Design review: a 63-residue minibinder against a DUF306 domain-containing protein from Marinobacter

The target was a DUF306 domain-containing protein from Marinobacter, and the starting point was a minibinder of 63 residues. Every structure and every ranking described here came from a model's prediction; none was measured in a laboratory.

Target sequence: MSLAKNVMAMLLITGSLWGCSLNAEKEGGEPGSLAGSQWLVEEIDGEPVLEGSEVTIGFTDEGRVFGSSSCNRYNGGWHVQGKELVFSQMAATRMACPETLMQQENRFLKLLGDVHGYQFAADGRLVLETGQGVTILASPAAEQE
Starting binder sequence: SEEYPEEGYIDVELIGPDEDELKKRYTIEELKEFLEENYPDYDFEFVGEYSDRYFRFALRRKQ

Predicted complex (target, then binder):
Amino acid sequence: MSLAKNVMAMLLITGSLWGCSLNAEKEGGEPGSLAGSQWLVEEIDGEPVLEGSEVTIGFTDEGRVFGSSSCNRYNGGWHVQGKELVFSQMAATRMACPETLMQQENRFLKLLGDVHGYQFAADGRLVLETGQGVTILASPAAEQE
Amino acid sequence: SEEYPEEGYIDVELIGPDEDELKKRYTIEELKEFLEENYPDYDFEFVGEYSDRYFRFALRRKQ
């Protein structure tokens, strides 16, 4: 089979899709990378997320960030350059809800706009770094799909 | 839906671009799609733009 010969030389190497492509892609970013990940926010500026609320951050492979800010939904763009993380073009719904939840979500969204870096803690939690040492701490969430 | 009304209004706020982002503008159609993705049980109709960053939609729960 002449096809088998070509396949052996070429496509089974691309059958690795070749891992070399995959390996190279991992070189482009942080280990584990944010892309495709989902996070449940536990603390905002050192304060626990309010009981009965949910603040989340999802990162798509296509450079979109999205989630719940407490009462509302948001999305925007994200990208990493070196060790810097930047959020951009944010949009959020603005449904009214109890004032303490609105204050939490306003703080969260403001801090997201001030994010400039991130790191993974030893226990696998995500730390978003903003100006003046203010952080957002999040734990891994189950995949949505 | 217990947590959401049968009908009402919802605003979308564009949280301002910064120096590095931001030539992209959302069209009204894109904002509607954003709402539909997040609230699939509702239909949305654009009501008006209240500023360059606040957009109001009427919402109504689907039958």

In the starting model, the binder's first strand ran along a target strand. The backbones of binder Asp11, Glu13 and Ile15 hydrogen-bonded to the backbones of target Arg94, Ala92 and Met90 respectively. Glu13 also formed a salt bridge with target Arg94, and Ile15 rested on target Met90 and Leu109. Beside the strand, Ile10 touched target Thr93 and Met95, and Tyr4 covered Met95. From the binder's second helix, Phe34 lay against target Tyr74, Asn75, Ala92 and Thr93, while Glu37 paired with target Arg64 and Asn38 hydrogen-bonded to target Arg73. Two loop tyrosines completed the site: Tyr26 hydrogen-bonded to the backbone of target Gln89, and Tyr39 reached target Arg73 and Thr93. This was the first incumbent.

1. So, the I15W plus F34Q variant versus the incumbent: it was predicted to bind far more weakly, and the incumbent stayed. Ile15 had rested on target Met90 and Leu109, and Phe34 on Tyr74, Asn75, Ala92 and Thr93. The model gave no trustworthy placement for the new side chains. Exchanging aromatic Phe34 for polar glutamine probably cost apolar contact, but the two mutations were not separated.

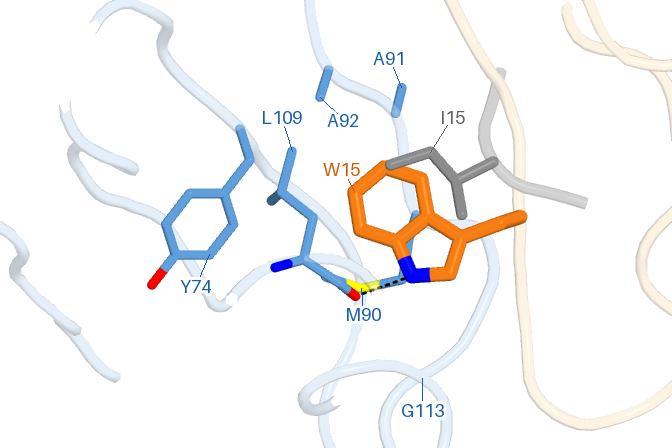
Close-up of I15W, with the old side chain in gray, the new one in orange and target residues Tyr74, Met90, Ala91, Ala92, Leu109 and Gly113 in blue. In every panel, a dashed line is a polar contact in that particular model; the text follows the consensus of the predictions, so the two can differ.

2. Grafting E13W, E21Q and F34Y onto the incumbent was predicted to loosen its grip on the target, so the design was dropped. The binder settled in a different pose. The backbone of residue 13 now paired with target Met90 instead of Ala92, and Trp13 lay on target Leu109 and Lys110, without the salt bridge to Arg94. Tyr34 left its old patch for target Gln89, hydrogen-bonding to that residue's backbone. Residue 21 lost a marginal touch on Gln89. The missing charge pair may have contributed.

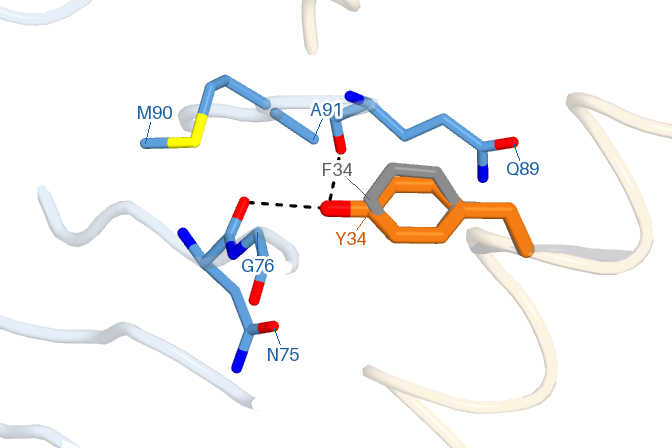
Close-up of F34Y, with the old binder laid onto the new pose and target residues Asn75, Gly76, Gln89, Met90 and Ala91 shown.

3. I15F was predicted to improve binding, and this design became the new incumbent. The backbone hydrogen bond from residue 15 to target Met90 was unchanged. Where isoleucine had touched target Met90 and Leu109, phenylalanine also covered Ala91 and Ala92. As the only mutation, it could be credited with the gain, which probably came from the larger apolar surface.

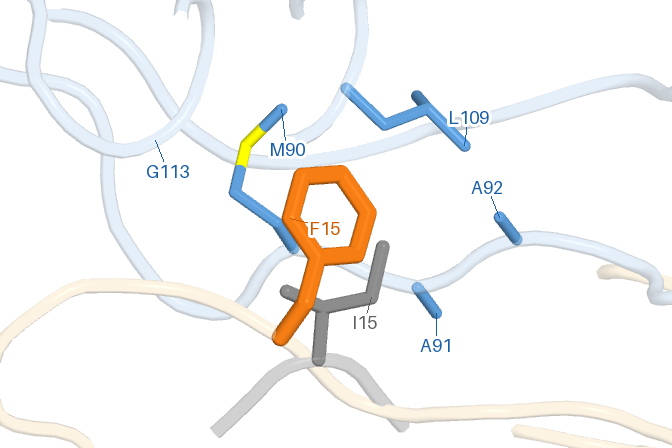
Close-up of I15F beside target residues Met90, Ala91, Ala92, Leu109 and Gly113.

4. The affinity conferred by D11L, F34Y and Y54R together was predicted to trail that of the incumbent by a wide margin, and the incumbent was kept. Asp11 had held target Arg94 through a backbone hydrogen bond, Tyr54 had rested on the same arginine, and Phe34 had covered target Tyr74, Asn75, Ala91, Ala92 and Thr93. No reliable pose emerged. Placing Arg54 near the target's Arg94 may have brought like charges together, though the three mutations could not be told apart.

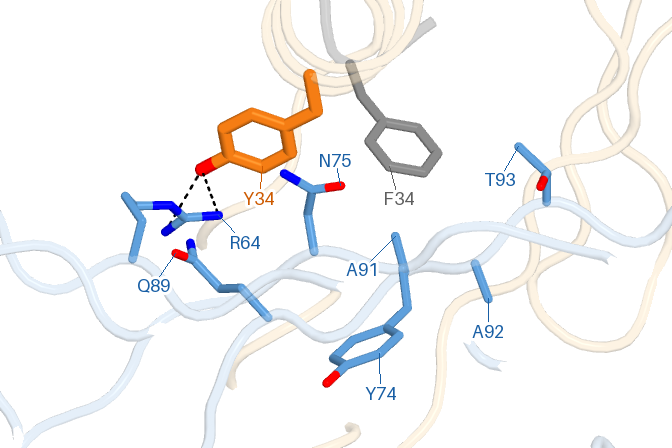
Close-up of F34Y with target residues Arg64, Tyr74, Asn75, Gln89, Ala91, Ala92 and Thr93.

5. So, the E13R, P17Y and R25L variant versus the incumbent: it was predicted to bind more weakly and was not carried forward. Arg13 kept the backbone pairing with target Ala92 and still lay against Arg94, but the salt bridge was gone. Tyr17 only grazed target Gly113, which Pro17 had covered, while Leu25 gained firmer contact with target Gln89. A likely contributor was repulsion between Arg13 and the target's arginine.

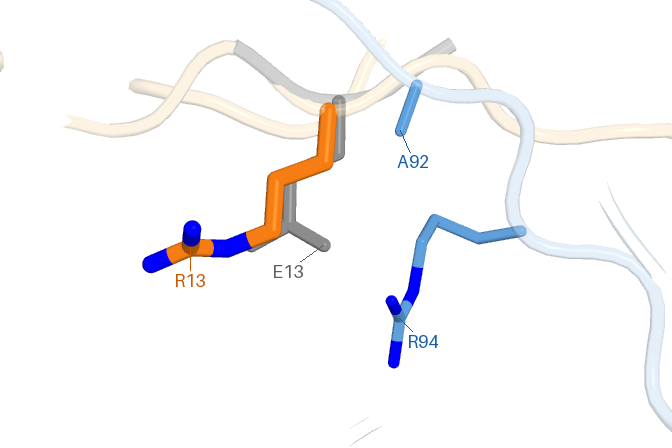
Close-up of E13R next to target residues Ala92 and Arg94.

6. Grafting F15V and R25E onto the incumbent was predicted to loosen its grip, and the incumbent remained. Val15 kept the backbone hydrogen bond to target Met90 and touched that residue, but no longer reached Ala91, Ala92 or Leu109. Glu25 rested on target Gln89, which Arg25 had only grazed. Contacts from Pro17 to target Gly113 and from Tyr54 to Arg94 also disappeared. Valine's smaller side chain probably left apolar surface uncovered.

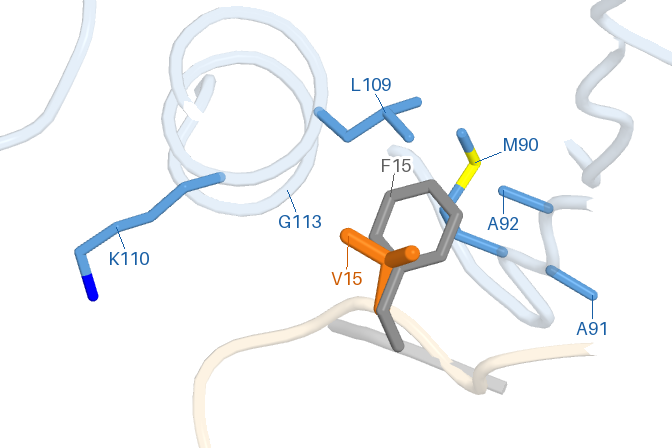
Close-up of F15V with target residues Met90, Ala91, Ala92, Leu109, Lys110 and Gly113.

7. E13D plus F34Q was predicted to weaken binding severely, so the incumbent held its place. Glu13 had combined a backbone hydrogen bond to target Ala92 with a salt bridge to Arg94, and Phe34 had covered target Tyr74, Asn75, Ala91, Ala92 and Thr93. The modelled complex was too uncertain to show what replaced them. Aspartate kept the negative charge, so the loss of aromatic surface at residue 34 may have mattered more, but this pair could not settle it.

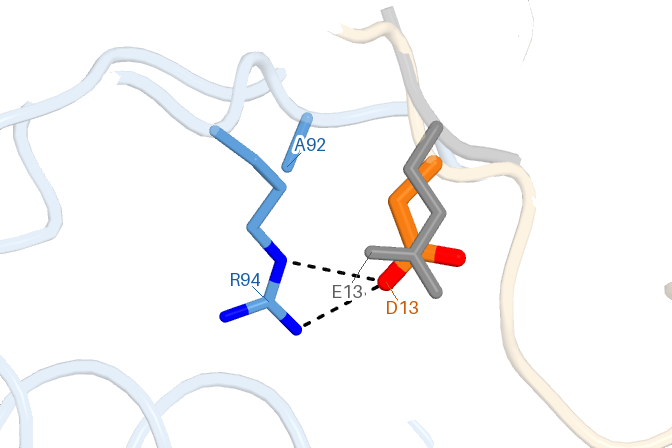
Close-up of E13D near target residues Ala92 and Arg94.

8. The affinity conferred by I10K plus P17Q was predicted to trail that of the incumbent, which was retained. Lys10 still lay against target Thr93 but lost Met95, and Gln17 had no lasting contact where Pro17 had covered target Gly113. Putting a charged side chain in place of an apolar one beside Met95 was a plausible cost, although the glutamine may have shared in it.

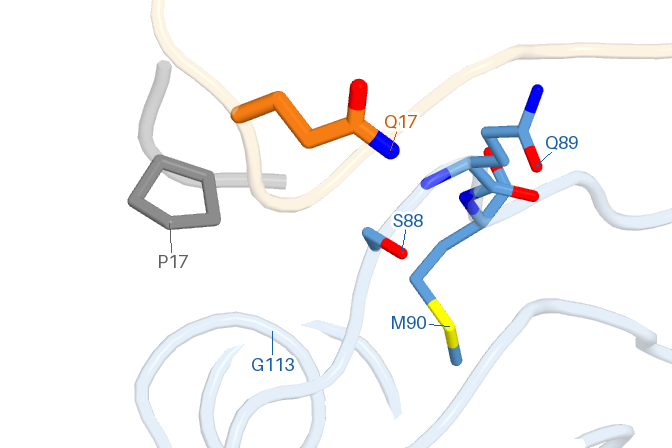
Close-up of P17Q and target residues Ser88, Gln89, Met90 and Gly113.

9. So, the P17V variant versus the incumbent: the two were predicted to bind about equally, and the incumbent was left as it was. Val17 only skimmed target Gly113, where Pro17 had made fuller contact. That contact evidently counted for little in the prediction.

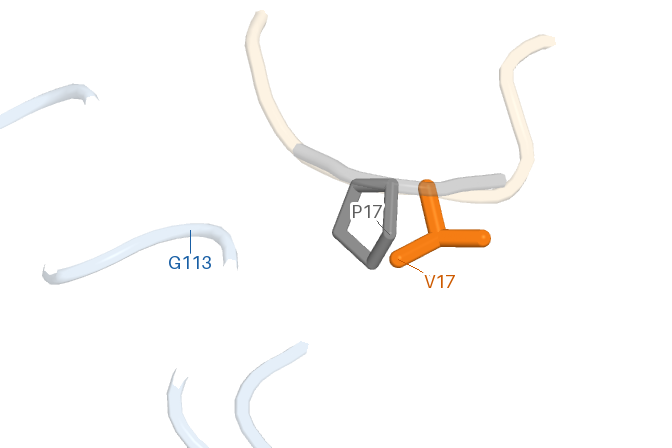
Close-up of P17V and target residue Gly113.

10. Grafting R25E and L35R onto the incumbent was predicted to loosen its grip drastically, and neither mutation was kept. Arg25 had only skimmed target Gln89 and Leu35 had only skimmed Thr93; their replacements touched nothing steadily. Pro17 lost target Gly113, and Tyr26 lost its hydrogen bond to the backbone of Gln89. These modest changes did not fully explain so large a drop.

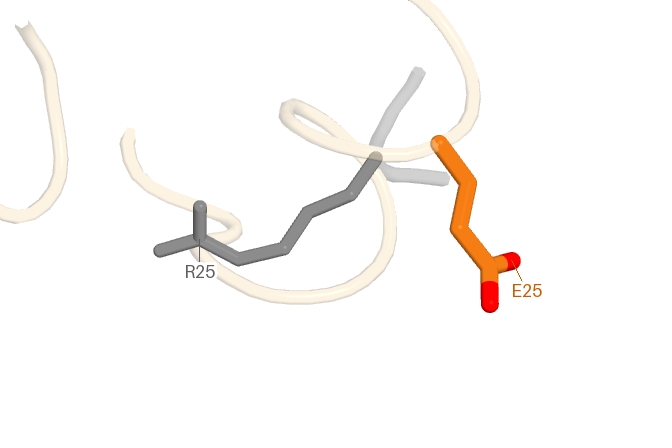
Close-up of R25E, with the old binder laid onto the new pose and no target residue near enough to be drawn.

11. E49K was predicted to have essentially no effect on binding, so the incumbent did not change. Residue 49, on the binder's second strand, had no steady target contact as glutamate or as lysine. Even a reversal of charge there made little predicted difference, consistent with its position away from the interface.

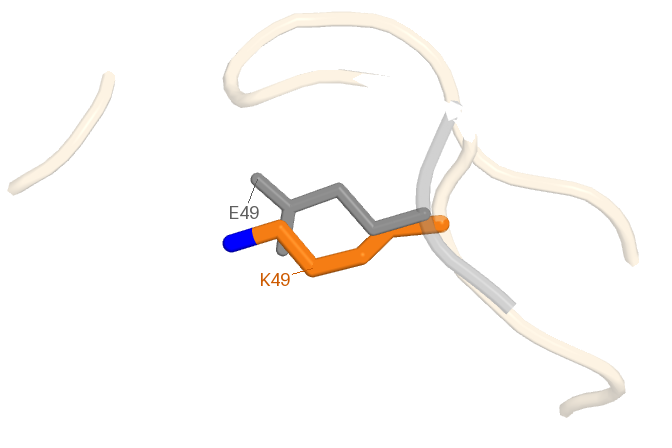
Close-up of E49K, with no target residue near enough to be drawn.

12. The affinity conferred by E13P plus F15M was predicted to trail that of the incumbent by a large margin, and the design was set aside. Both residues had used their backbones to pair with the target, Glu13 with Ala92 and Phe15 with Met90. Phe15 had also covered target Ala91, Ala92 and Leu109. No dependable pose was found. Proline lacks the backbone hydrogen that strand pairing often uses, a probable problem at residue 13, but methionine's share was unknown.

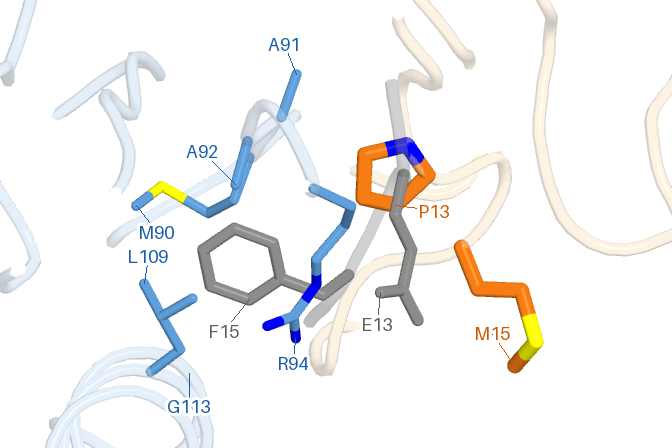
Close-up of E13P and F15M, with the variant laid onto the earlier design's pose beside target residues Met90, Ala91, Ala92, Arg94, Leu109 and Gly113.

13. So, the E2Y plus R25A variant versus the incumbent: it was predicted to bind more tightly and became the new incumbent. Tyr2 made no steady contact, as Glu2 had made none, while Ala25 rested on target Gln89, which Arg25 had only grazed. Elsewhere, contacts from Phe15 to target Ala92, Pro17 to Gly113 and Tyr54 to Arg94 were lost. The contacts therefore did not account for the gain, and neither mutation could be singled out.

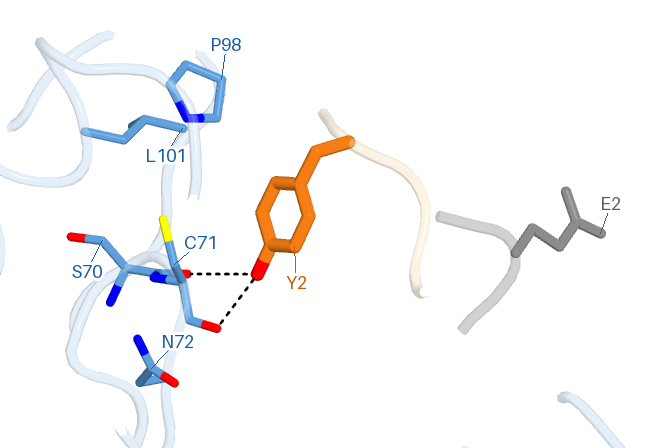
Close-up of E2Y, with the old binder laid onto the new pose and target residues Ser70, Cys71, Asn72, Pro98 and Leu101 shown.

14. Grafting G16N onto the incumbent was predicted to loosen its grip, so Gly16 was retained. Asn16 came near target Phe87, Ser88, Gln89 and Met90 without settling firmly on any of them. Phe15 regained target Ala92 but gave up Gly113, Pro17 regained Gly113, and Tyr26 reached Ala91. With contacts gained as well as lost, the drop had no clear explanation.

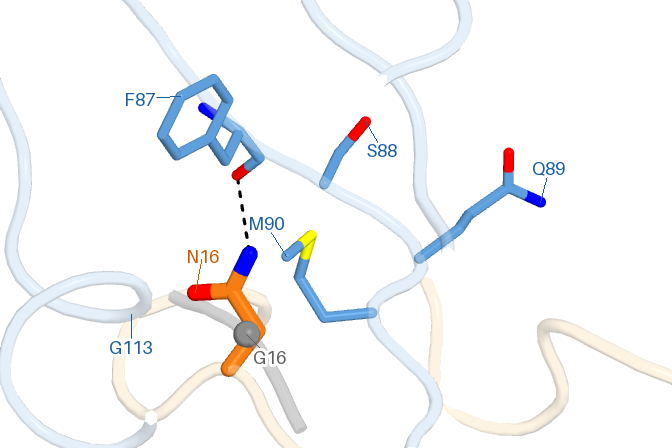
Close-up of G16N among target residues Phe87, Ser88, Gln89, Met90 and Gly113.

15. F15L plus L35I was predicted to weaken binding, and the incumbent stood. Leu15 kept the backbone hydrogen bond to target Met90 and still touched Met90 and Leu109, but lost Ala91 and Gly113. Ile35 grazed target Thr93 just as Leu35 had, and Tyr26 picked up Ala91. The smaller, non-aromatic side chain at residue 15 was the likelier cause, though it was not tested alone.

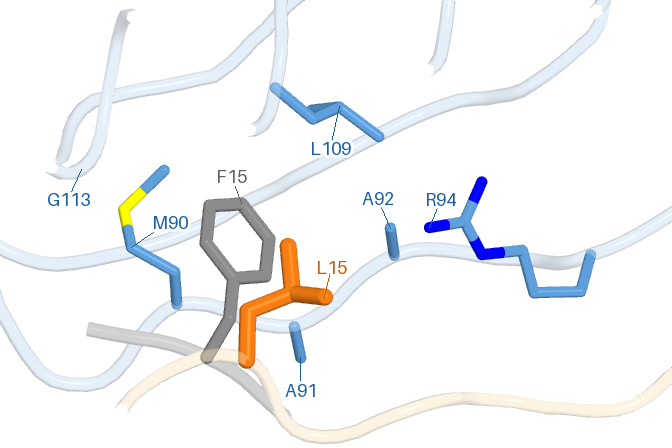
Close-up of F15L with target residues Met90, Ala91, Ala92, Arg94, Leu109 and Gly113.

16. The affinity conferred by E13I plus L22V was predicted to trail that of the incumbent, which went forward unchanged. Ile13 preserved the backbone pairing with target Ala92 and lay against Ala92 and Arg94, but could not form the salt bridge. Val22 lost the contact Leu22 had made with target Gln89. Losing the negative charge opposite Arg94 probably hurt.

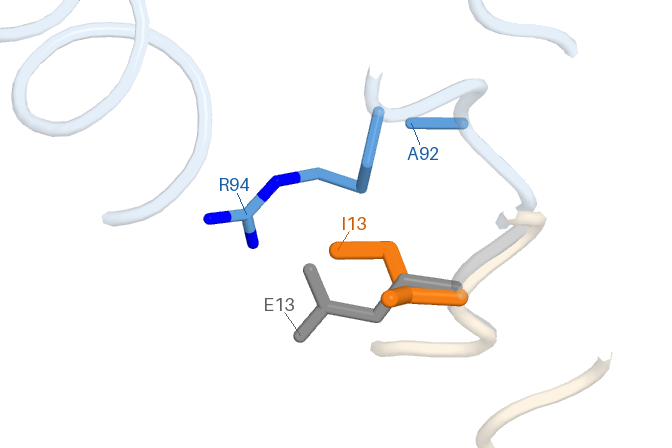
Close-up of E13I and target residues Ala92 and Arg94.

17. So, the E36K variant versus the incumbent: they were predicted to bind about the same, and Glu36 was kept. Neither side chain held any steady contact with the target. Tyr2 gained target Cys97 in this model, with no visible benefit to the ranking.

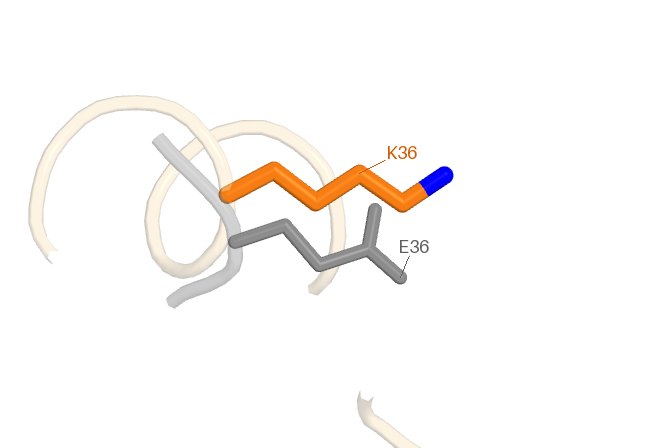
Close-up of E36K, with no target residue near enough to be drawn.

18. Grafting G16N, P17V and E33Q onto the incumbent was predicted to improve its grip, and all three were carried forward in a new incumbent. Asn16 hydrogen-bonded to the backbones of target Phe87 and Gly113, its own backbone paired with Gln89, and it lay against Met90 and Gly113. Val17 rested on target Gln89, whereas Pro17 had only skimmed Val86, Phe87 and Ser88. Residue 33 touched nothing before or after. Phe15 exchanged Gly113 for Ala92, and Tyr26 gained Asn75 and Ala91, while Leu22 and Ala25 left Gln89. The polar asparagine probably helped by bonding to exposed backbone, but the three mutations were not separated.

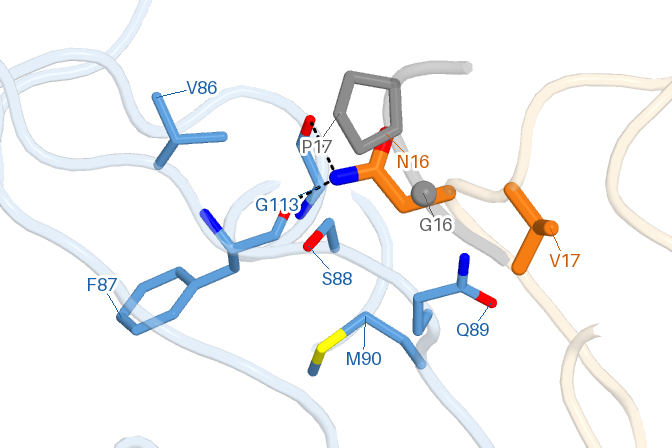
Close-up of G16N and P17V with target residues Val86, Phe87, Ser88, Gln89, Met90 and Gly113.

19. D18E, E49K and D52R together were predicted to have almost no effect on binding, so the incumbent stayed. None of the three residues had a steady target contact before or after. Tyr54 regained target Arg94, but the ranking barely moved.

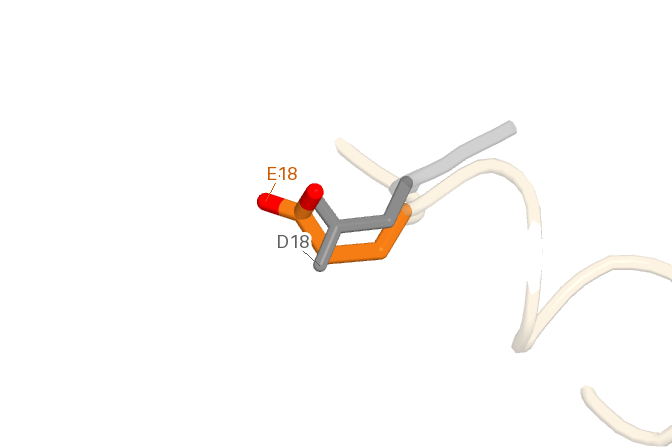
Close-up of D18E, with no target residue near enough to be drawn.

The best design overall was therefore the one from paragraph 18, carrying E2Y, I15F, G16N, P17V, R25A and E33Q. It was predicted to bind far better than the start, with a confidently modelled interface.

Final binder sequence: SYEYPEEGYIDVELFNVDEDELKKAYTIEELKQFLEENYPDYDFEFVGEYSDRYFRFALRRKQ

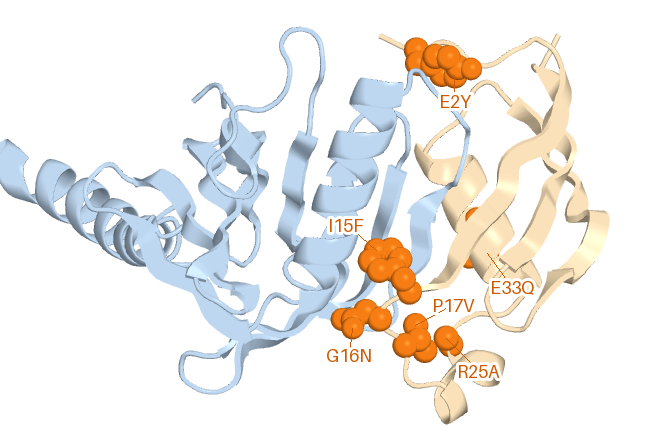
The whole final complex, with the target in pale blue, the binder in pale orange and the side chains that differ from the start as orange spheres.

What did this target want? The predictions favored a binder strand paired with target residues 90 to 94, anchored by residues 11, 13 and 15. At residue 15 they favored phenylalanine: it beat isoleucine in a direct comparison, while tryptophan, valine, methionine and leucine all appeared in weaker designs, each alongside another mutation. At residue 13 they favored glutamate, opposite target Arg94. Replacements there always accompanied other changes and always ranked lower, so proline, arginine and loss of the acid were best avoided, with that caveat.

Phe34 suited the patch formed by target Tyr74, Asn75, Ala91, Ala92 and Thr93. Tyrosine and glutamine appeared only in weaker designs, again never alone. An apolar residue 10 and a tyrosine at residue 26 also fitted the final interface, though Tyr26 was never varied and Ile10 only once, in a pair.

The turn at residues 16 and 17 depended on context. Asn16 ranked lower beside Pro17 but higher when introduced with Val17 and Gln33, so the predictions favored treating these positions together. Residue 25 was also unresolved: alanine arrived in a better design, glutamate and leucine in weaker ones, always in company. Changes at residues 36 and 49 offered little predicted return, and effort was better spent on the strand, the turn and the aromatic contact from the second helix.